# Shaping a nanobody against a streptococcal DUF1492 protein

The target, a DUF1492 domain-containing protein from Streptococcus: MKGQTFDSMPKSQSNDNRTEEMNIKAIDRIAELYQEIEKEYKEQEELVRAIEELEEPIENIVMRLLYIDGLPWSQIQRRLNCSNATIQRARDKAISHLSKIFDNNGSK

The starting binder, a nanobody: QVQLVESGGGLVQPRGSLRLSCAASGFTSSIYHMSWYRQAPGKEREMVSTINTRNGGTNYSDSVKGRFTISRDNAKNTVYLHMNSLKPEDTAVYYCNAFAGGGSPWGQGTQVTVSS

Computed backbone of the complex, before any changes:
């Protein structure tokens, strides 16, 4: 993960706790950000794995473009040369199948 | 505990309007999409609208396009369905669904009835 490397606060010769408190708050926020980033990566890996387990090619492709790539629906329609209704049906079927996959992968 | 709570359903006259709300709570993983589905008696549940919570992209079924609008309150993990120009065929139980890491749970549903 990328770290934060910059500290613009000048060094102090005194026991001024204001600078130290600002540094502590920054360290806490950085740690929280790293935890959030790690959680998002884990969730993304789980989603990618689940989508790859989809057997129907249209389900796999539509879910990948919608949720991994994050493309707008109109762009997906153009790329796949398919109707909005086709994308909706593929998504609905994929979500049903993914519920079972998530149960298997997340149980225990 | 993960919950989706729908509200705002009711009885409305044709060409009337309603706003549905779906509040999501208890999710420990990111929500990728939030969606509205509906199920009329004797019919299969069908997608009405969806919103991508990451880029804000929306989509609608052909039967509601131009009449319904999905929107999201980022701060509250709440989505709305603004329904205008309602027709009797919009009568259904409306369900909220969230597609998230670890699952795709459903709400309990809220009844919308459009009567003449």
């Amino acid at each position: 993960m990328k770290g934060q490397t910059f500290d613009s606060m000048p060094k102090s010769q005194s026991n001024d706790n204001r600078t130290e408190e600002m540094n502590i708050k920054a360290i806490d926020r950085i740690a929280e950000l790293y935890q959030e980033i790690e959680k998002e990566y884990k969730e993304q890996e789980e989603l990618v794995r689940a989508i790859e387990e989809l057997e129907e090619p249209i389900e796999n492709i539509v879910m990948r473009l919608l949720y991994i790539d994050g493309l707008p629906w109109s762009q997906i329609q153009r790329r796949l040369n398919c109707s909005n209704a086709t994308i909706q049906r593929a998504r609905d079927k994929a979500i049903s199948h993914l519920s079972k996959i998530f149960d298997n992968n997340g149980s225990k | 505990q993960v919950q989706l709570v729908e509200s705002g359903g009711g009885l409305v006259q044709p060409r009337g309007s309603l706003r549905l709300s779906c509040a999501a709570s208890g999710f420990t993983s990111s929500i990728y999409h939030m969606s509205w589905y509906r199920q009329a008696p004797g019919k299969e549940r069908e997608m009405v609208s969806t919103i991508n919570t990451r880029n804000g992209g929306t989509n609608y079924s052909d039967s509601v396009k131009g009449r319904f609008t999905i929107s999201r309150d980022n701060a509250k993990n709440t989505v709305y369905l603004h329904m205008n120009s309602l027709k009797p065929e919009d009568t259904a139980v409306y369900y909220c669904n969230a597609f998230a890491g670890g699952g795709s749970p459903w709400g309990q549903g809220t009844q919308v009835t459009v009567s003449s």

The target's site is mostly helical. It offers nonpolar side chains such as Leu47, Met63, Ile95, Leu98 and Phe102, the rings of Tyr67 and Trp73, and a loop containing Gly70 and Pro72. Its polar groups include Lys39, Glu43, Gln44 and Glu46 in one stretch, and Asn84, Gln88, Arg91 and Asp92 in another.

All structures and binding effects here are computed, and none is measured. Numbering runs sequentially along each chain, without an antibody scheme. Each trial alters the best design so far, called the template, and is compared with it.

## The CDR1 and CDR2 loops

Q: What happens when the neighboring CDR1 changes Y32S and H33N are made together?

A: The pair is predicted to be harmful. In the starting binder, Tyr32 rests against target Leu47 and Tyr67, while His33 both touches and hydrogen-bonds to that tyrosine. The variant has no reliable placement on the target. Exchanging two rings for small polar groups probably removes useful packing, though neither change can be blamed alone.

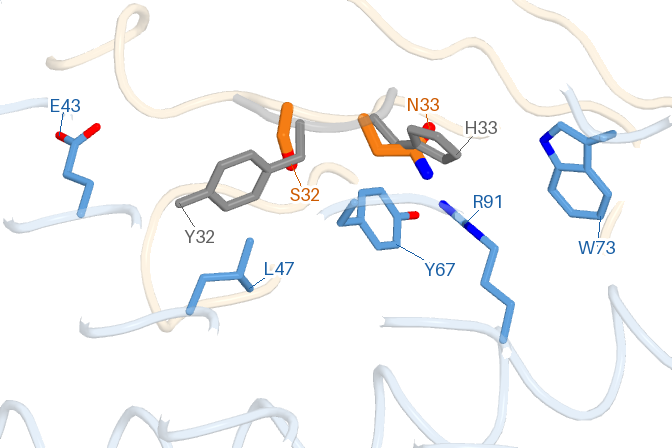
Y32S and H33N overlaid on the earlier pose near target Leu47 and Tyr67, with old side chains gray, new ones orange and target residues blue. Throughout, dashed lines are the polar contacts of just the one model drawn; the description keeps to bonds found in a majority of the models.

Q: What about Y32R in CDR1 with G57D in CDR2?

A: This is predicted to boost binding greatly, and it becomes the template. Arg32 still lies against target Tyr67 and adds hydrogen bonds to that residue's backbone and to target Gln44, a combination suited to arginine's long stem and polar tip. Where Gly57 had no lasting contact, Asp57 meets target Pro72 and hydrogen-bonds to the backbone of Trp73.

The binder also shifts, bringing its Phe27 against target Lys39 and Glu43, and its Asn59 into a hydrogen bond with target Gln88. The gain cannot be divided between the two changes.

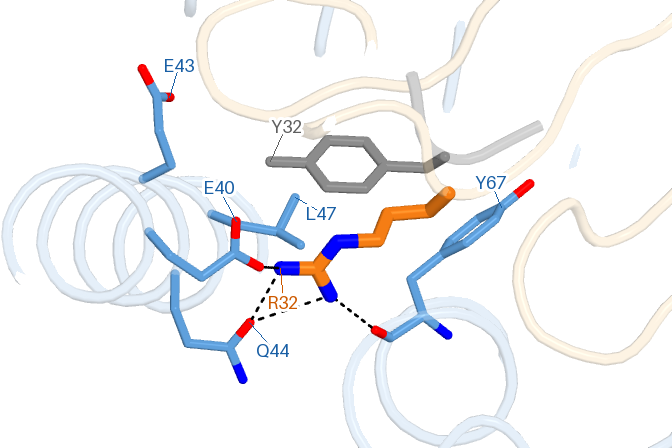
Y32R with target Gln44, Leu47 and Tyr67.

## Around target Trp73, Arg91 and Ile95

Q: How does N97R, at the base of CDR3, fare?

A: It is computed to be strongly unfavorable. Binder Asn97 only grazes target Ile95, yet with arginine there the complex cannot be modelled with confidence. Little direct contact is at stake, so the likely difficulty is fitting a long, charged side chain beside a nonpolar one.

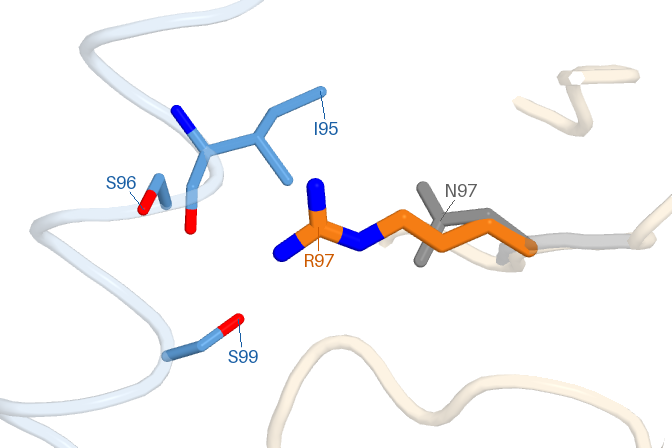
N97R overlaid on the earlier pose beside target Ile95, Ser96 and Ser99.

Q: Suppose the binder takes S35Y in CDR1 and D57L in CDR2?

A: These are expected to hurt badly. In the template, Ser35 hydrogen-bonds to target Arg91, and Asp57 to the backbone of target Trp73. The variant sits differently, with Tyr35 contacting target Asn60 and Ile61, and Leu57 against target Pro57. Tyrosine's bulk or leucine's lack of a polar tip may undo the earlier arrangement, and the new contacts do not appear to compensate.

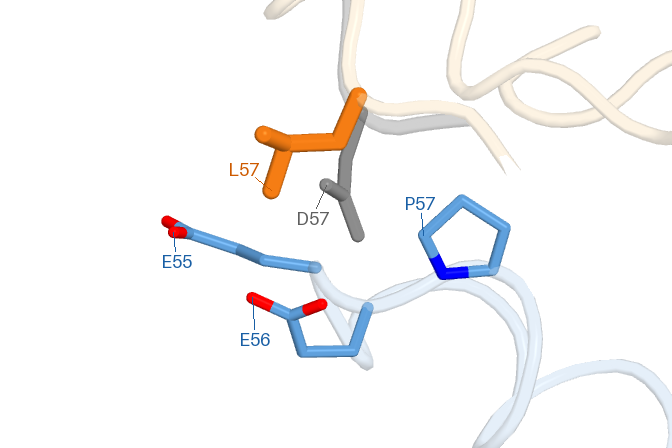
D57L near target Glu55, Glu56 and Pro57, with the old binder overlaid on the new pose.

Q: What follows from N59R in CDR2 and F99Y in CDR3?

A: Binding is predicted to diminish sharply. Binder Asn59 lies against target Trp73 and hydrogen-bonds to Asn84 and Gln88, while binder Phe99 nestles among target Leu47, Met63, Tyr67 and Leu98. No dependable pose emerges for the variant. Arginine may overshoot the polar partners, or tyrosine's hydroxyl may be costly to bury.

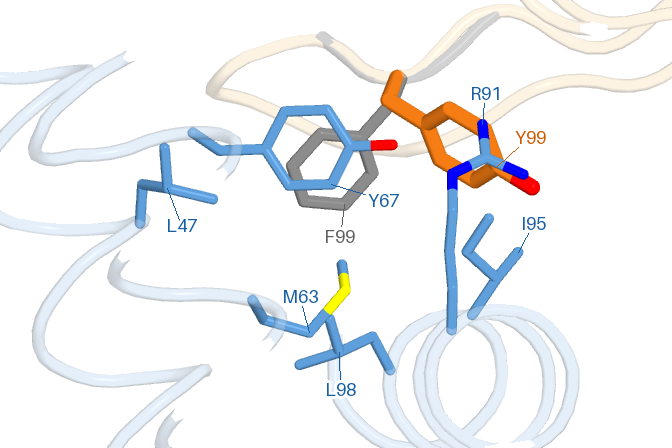
F99Y overlaid on the earlier pose among target Leu47, Met63, Tyr67 and Leu98.

Q: How do S35N and D57R compare with the template?

A: They are predicted to be very harmful. The binder loses its well-defined position, so the old hydrogen bonds to target Arg91 and Trp73 cannot be traced. Aspartate can accept a bond from a backbone NH and arginine's side chain cannot, which may matter, as may the extra size of Asn35.

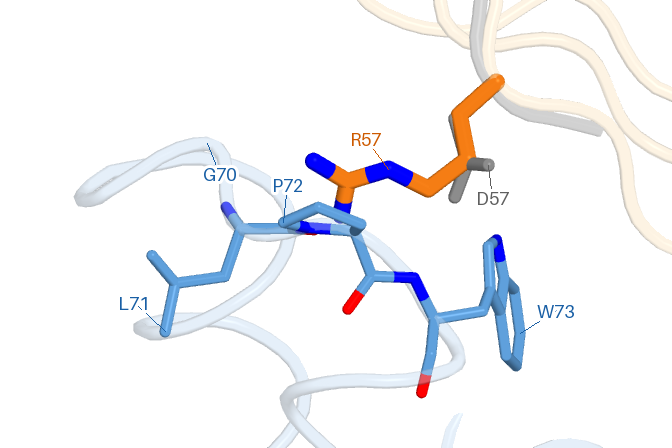
D57R overlaid on the earlier pose near target Gly70, Pro72 and Trp73.

Q: And S35D with D57M, at the same positions?

A: This pair is also computed to be highly unfavorable, and leaves no trustworthy structure. Asp35 could in principle pair with target Arg91, but opposite charges still need the right geometry. Meanwhile, methionine cannot reproduce the bond from Asp57 to the target backbone. Either change could be responsible.

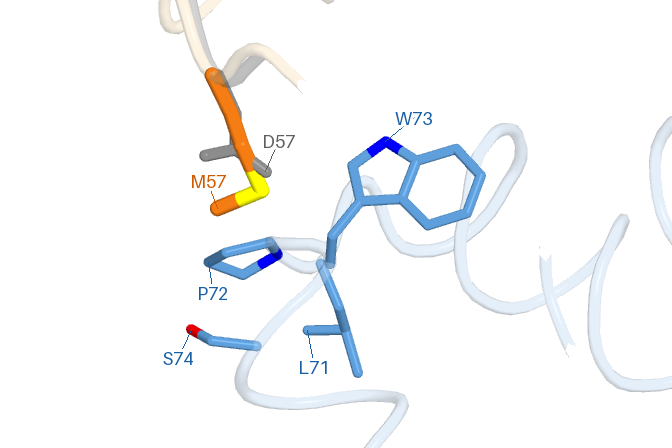
D57M overlaid on the earlier pose near target Pro72, Trp73 and Ser74.

## CDR3 and CDR1 along the helices

Q: What does G102W do in CDR3?

A: It is predicted to be helpful and joins the template. Binder Gly102 merely brushes target Glu43, Glu46 and Phe102. Tryptophan hydrogen-bonds to target Glu46 and spreads over Arg49, Ala50, Glu53, Leu98, Ile101 and Phe102. Its broad ring probably fills space between helices that glycine leaves empty.

Elsewhere, binder Ser29 gains hydrogen bonds to target Lys39 and Glu43 as binder Phe27 leaves them, and binder His33 gains one to target Arg91.

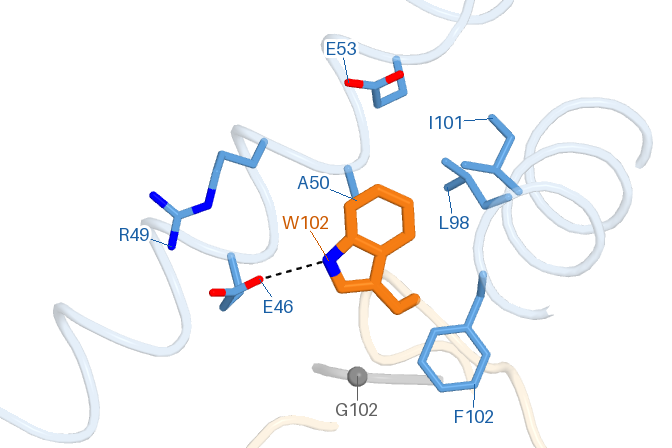
G102W among target Glu46, Ala50, Leu98 and Phe102, with the old binder overlaid on the new pose.

Q: What comes of N97I and S104H in the same loop?

A: They are expected to hurt considerably. Binder Asn97 and Ser104 both skim target Ile95, and the serine also skims target Ser99. The variant cannot be placed reliably. Such faint contacts do not explain the loss, though the changes might disturb the shape of CDR3.

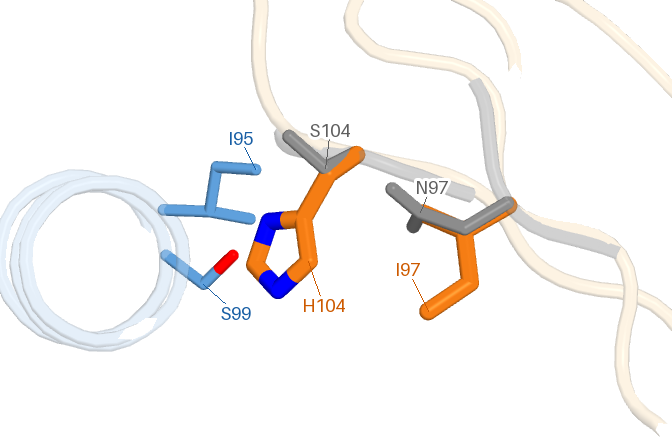
N97I and S104H overlaid on the earlier pose beside target Ile95 and Ser99.

Q: In CDR1, what is the effect of S29Y plus S35L?

A: The computed effect is strongly unfavorable. Binder Ser29 hydrogen-bonds to target Lys39 and Glu43, and binder Ser35 to target Arg91. With both replaced, no convincing complex forms in the model. Leucine has no hydroxyl and tyrosine holds its own much farther out, so both sets of bonds are plausibly lost.

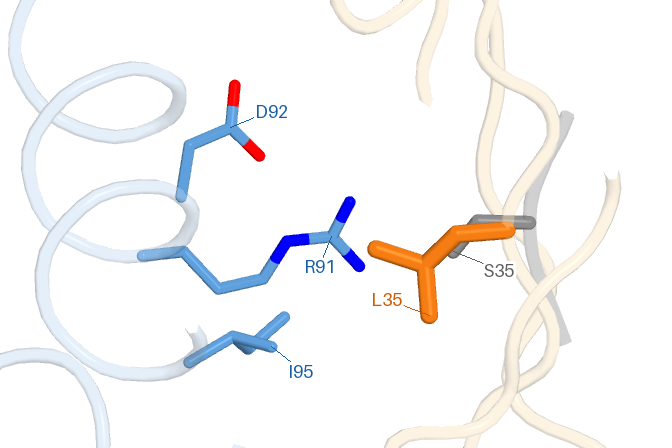
S35L overlaid on the earlier pose near target Arg91, Asp92 and Ile95.

Q: How does R32V fare on its own?

A: It is predicted to diminish binding. Binder Arg32 now hydrogen-bonds to target Gln44 and lies against Leu47 and Tyr67, whereas valine keeps only the Tyr67 contact. Binder Arg54 also loses a salt bridge to target Glu40, and binder Trp102 parts from target Glu53. Arginine's reach and polar tip seem to matter.

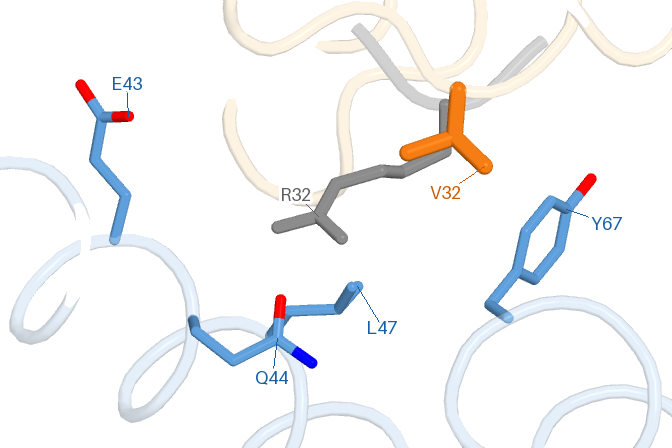
R32V with target Gln44, Leu47 and Tyr67.

Q: What if CDR3 carries N97F and F99W?

A: The combination is predicted to be very harmful. Binder Phe99 already contacts target Leu47, Met63, Tyr67, Ile95 and Leu98, with binder Asn97 just reaching the same isoleucine. The variant's position is uncertain, but enlarging both side chains may overcrowd this patch.

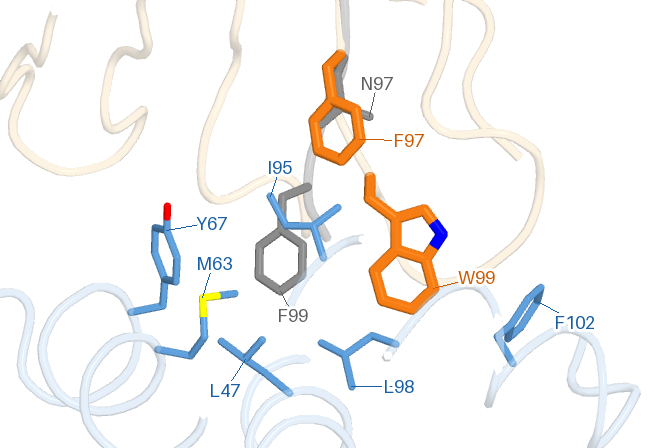
N97F and F99W overlaid on the earlier pose among target Leu47, Tyr67, Ile95 and Leu98.

Q: What happens when R32V is paired with S104N?

A: Together they are predicted to be harmless, about level with the template, which stays. Val32 again lacks the bond to target Gln44, though it touches both Leu47 and Tyr67. Asn104 replaces serine's faint contacts with hydrogen bonds to target Ser99 and the Ile95 backbone, and leans on target Ser99 and Phe102. Since R32V alone is expected to hurt, S104N appears to offset its cost.

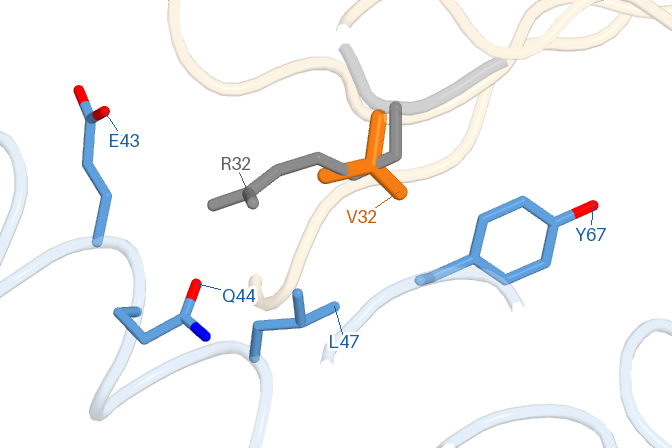
R32V beside target Glu43, Gln44, Leu47 and Tyr67.

## Across the binding face

Q: What do F27Q in CDR1 and G103I in CDR3 bring?

A: They are predicted to diminish binding greatly. Neither residue at binder position 27 holds a steady contact, and position 103 goes from grazing target Phe102 to grazing Ile95. Yet the binder shifts. It gains contacts with target Trp73 and Glu43, but its Ser29 loses its hydrogen bonds and its Arg32 leaves target Tyr67. An indirect effect on loop shape is plausible.

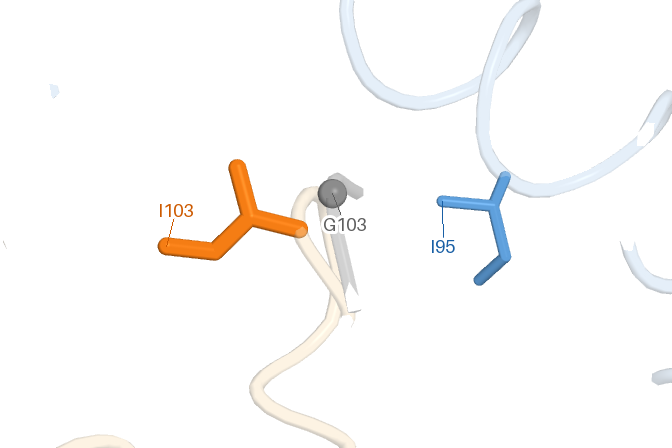
G103I near target Ile95, with the old binder overlaid on the new pose.

Q: How do the polar exchanges S29Q and N59T turn out?

A: They are computed to be highly unfavorable. Gln29 touches target Glu43 and hydrogen-bonds to Glu46, giving up serine's bonds to Lys39 and Glu43. Thr59 stays against target Trp73 but loses the bonds to Asn84 and Gln88, and the backbone of binder Tyr60 also releases target Gln88. Side-chain length seems to count as well as polarity.

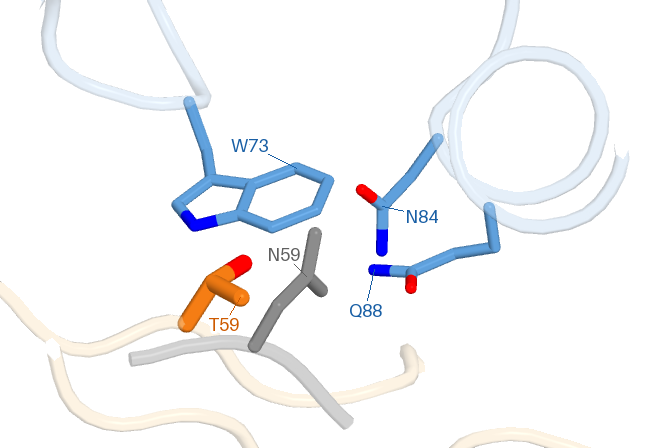
N59T with target Trp73, Asn84 and Gln88.

Q: What about H33A in CDR1 with S104N in CDR3?

A: The pair is expected to help, and both enter the template. Ala33 keeps touching target Tyr67 but gives up histidine's hydrogen bonds to Tyr67 and Arg91 and its packing against Arg91 and Ile95. Asn104 here only brushes target Ile95, Leu98 and Ser99.

New hydrogen bonds join binder Asn52 to the backbone of target Leu66, and the backbone of binder Tyr60 to target Asn84. A smaller residue at 33 may let the binder settle differently, but the local contacts do not explain the gain, and neither change earns sole credit.

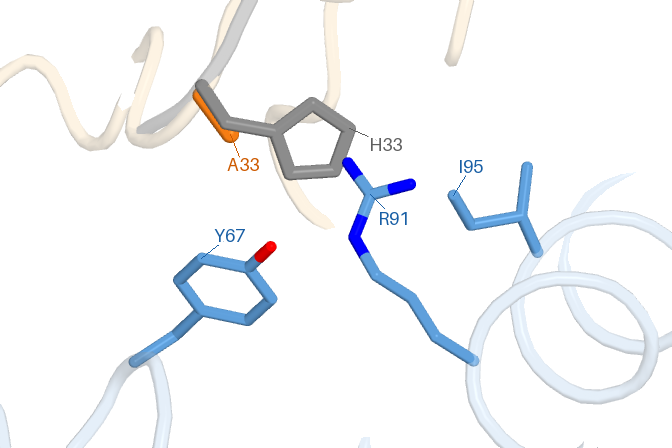
H33A with target Tyr67, Arg91 and Ile95.

Q: What does G103S do in CDR3?

A: It is predicted to be harmless but no real gain, so the template keeps glycine. Gly103 lightly touches target Phe102, while serine finds no stable partner, although binder Asn104 gains a hydrogen bond to target Ser99. The loop apparently tolerates a small side chain here.

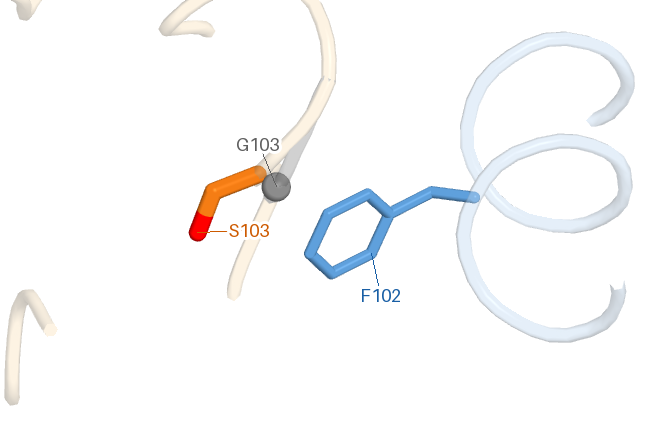
G103S near target Phe102.

Q: How does CDR1 respond to S29Y with S35E?

A: The result is computed to be unfavorable. Glu35 turns serine's hydrogen bond with target Arg91 into a salt bridge, but binder Tyr37 and Thr50 lose their bonds to that arginine. Tyr29 only grazes target Glu43, forfeiting serine's bonds to it and Lys39. The salt bridge seems insufficient to repay these losses.

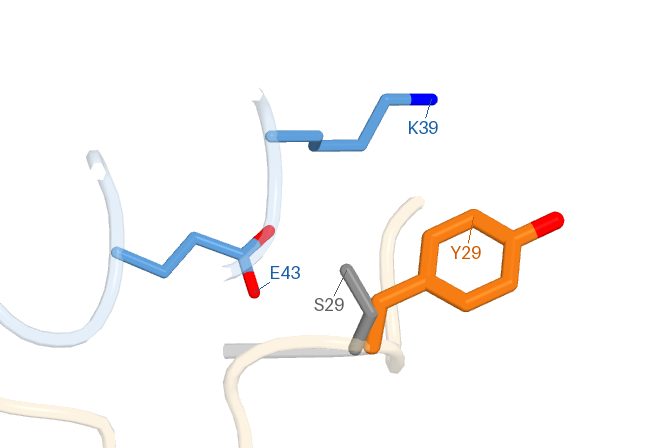
S29Y with target Lys39 and Glu43.

## The whole interface

The best design carries Y32R, H33A, G57D, G102W and S104N. It is predicted to bind far better than the starting nanobody, with a confidently modelled interface.

Its sequence: QVQLVESGGGLVQPRGSLRLSCAASGFTSSIRAMSWYRQAPGKEREMVSTINTRNGDTNYSDSVKGRFTISRDNAKNTVYLHMNSLKPEDTAVYYCNAFAGWGNPWGQGTQVTVSS

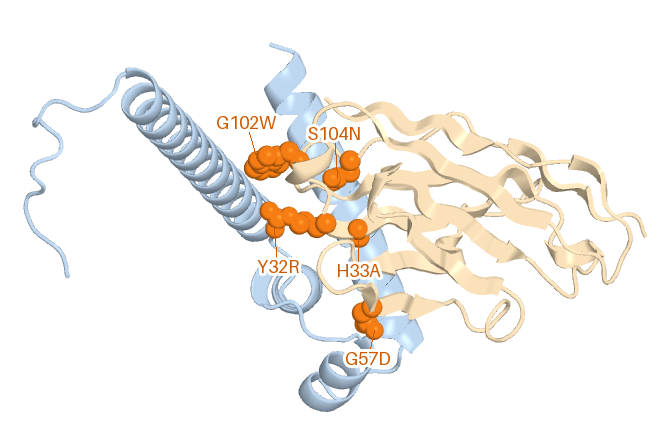
The final complex, with the target pale blue, the binder pale orange and side chains that differ from the start as orange spheres.

The predictions favor two aromatic anchors in CDR3: Phe99 in the patch around target Leu47, Met63 and Tyr67, and Trp102 against target Ala50, Leu98, Ile101 and Phe102, with a hydrogen bond to Glu46. In CDR1 they favor the long Arg32, which reaches target Gln44, while alanine suffices at 33 when Asn104 is present.

Around these, the favored polar groups are closely matched to their partners. Binder Ser29 meets target Lys39 and Glu43, and binder Ser35, Tyr37 and Thr50 share target Arg91. Binder Asn52, Asn55 and Asp57 engage the target backbone, and binder Asn59 links target Asn84 and Gln88.

The predictions argue against bulky residues at binder position 97, larger replacements for Ser29, Ser35 or Phe99, and giving up the hydrogen bonds of Arg32, Asp57 or Asn59. They also favor keeping position 103 small. Most of these cautions come from paired changes, so they apply more firmly to the combinations tried than to any one residue.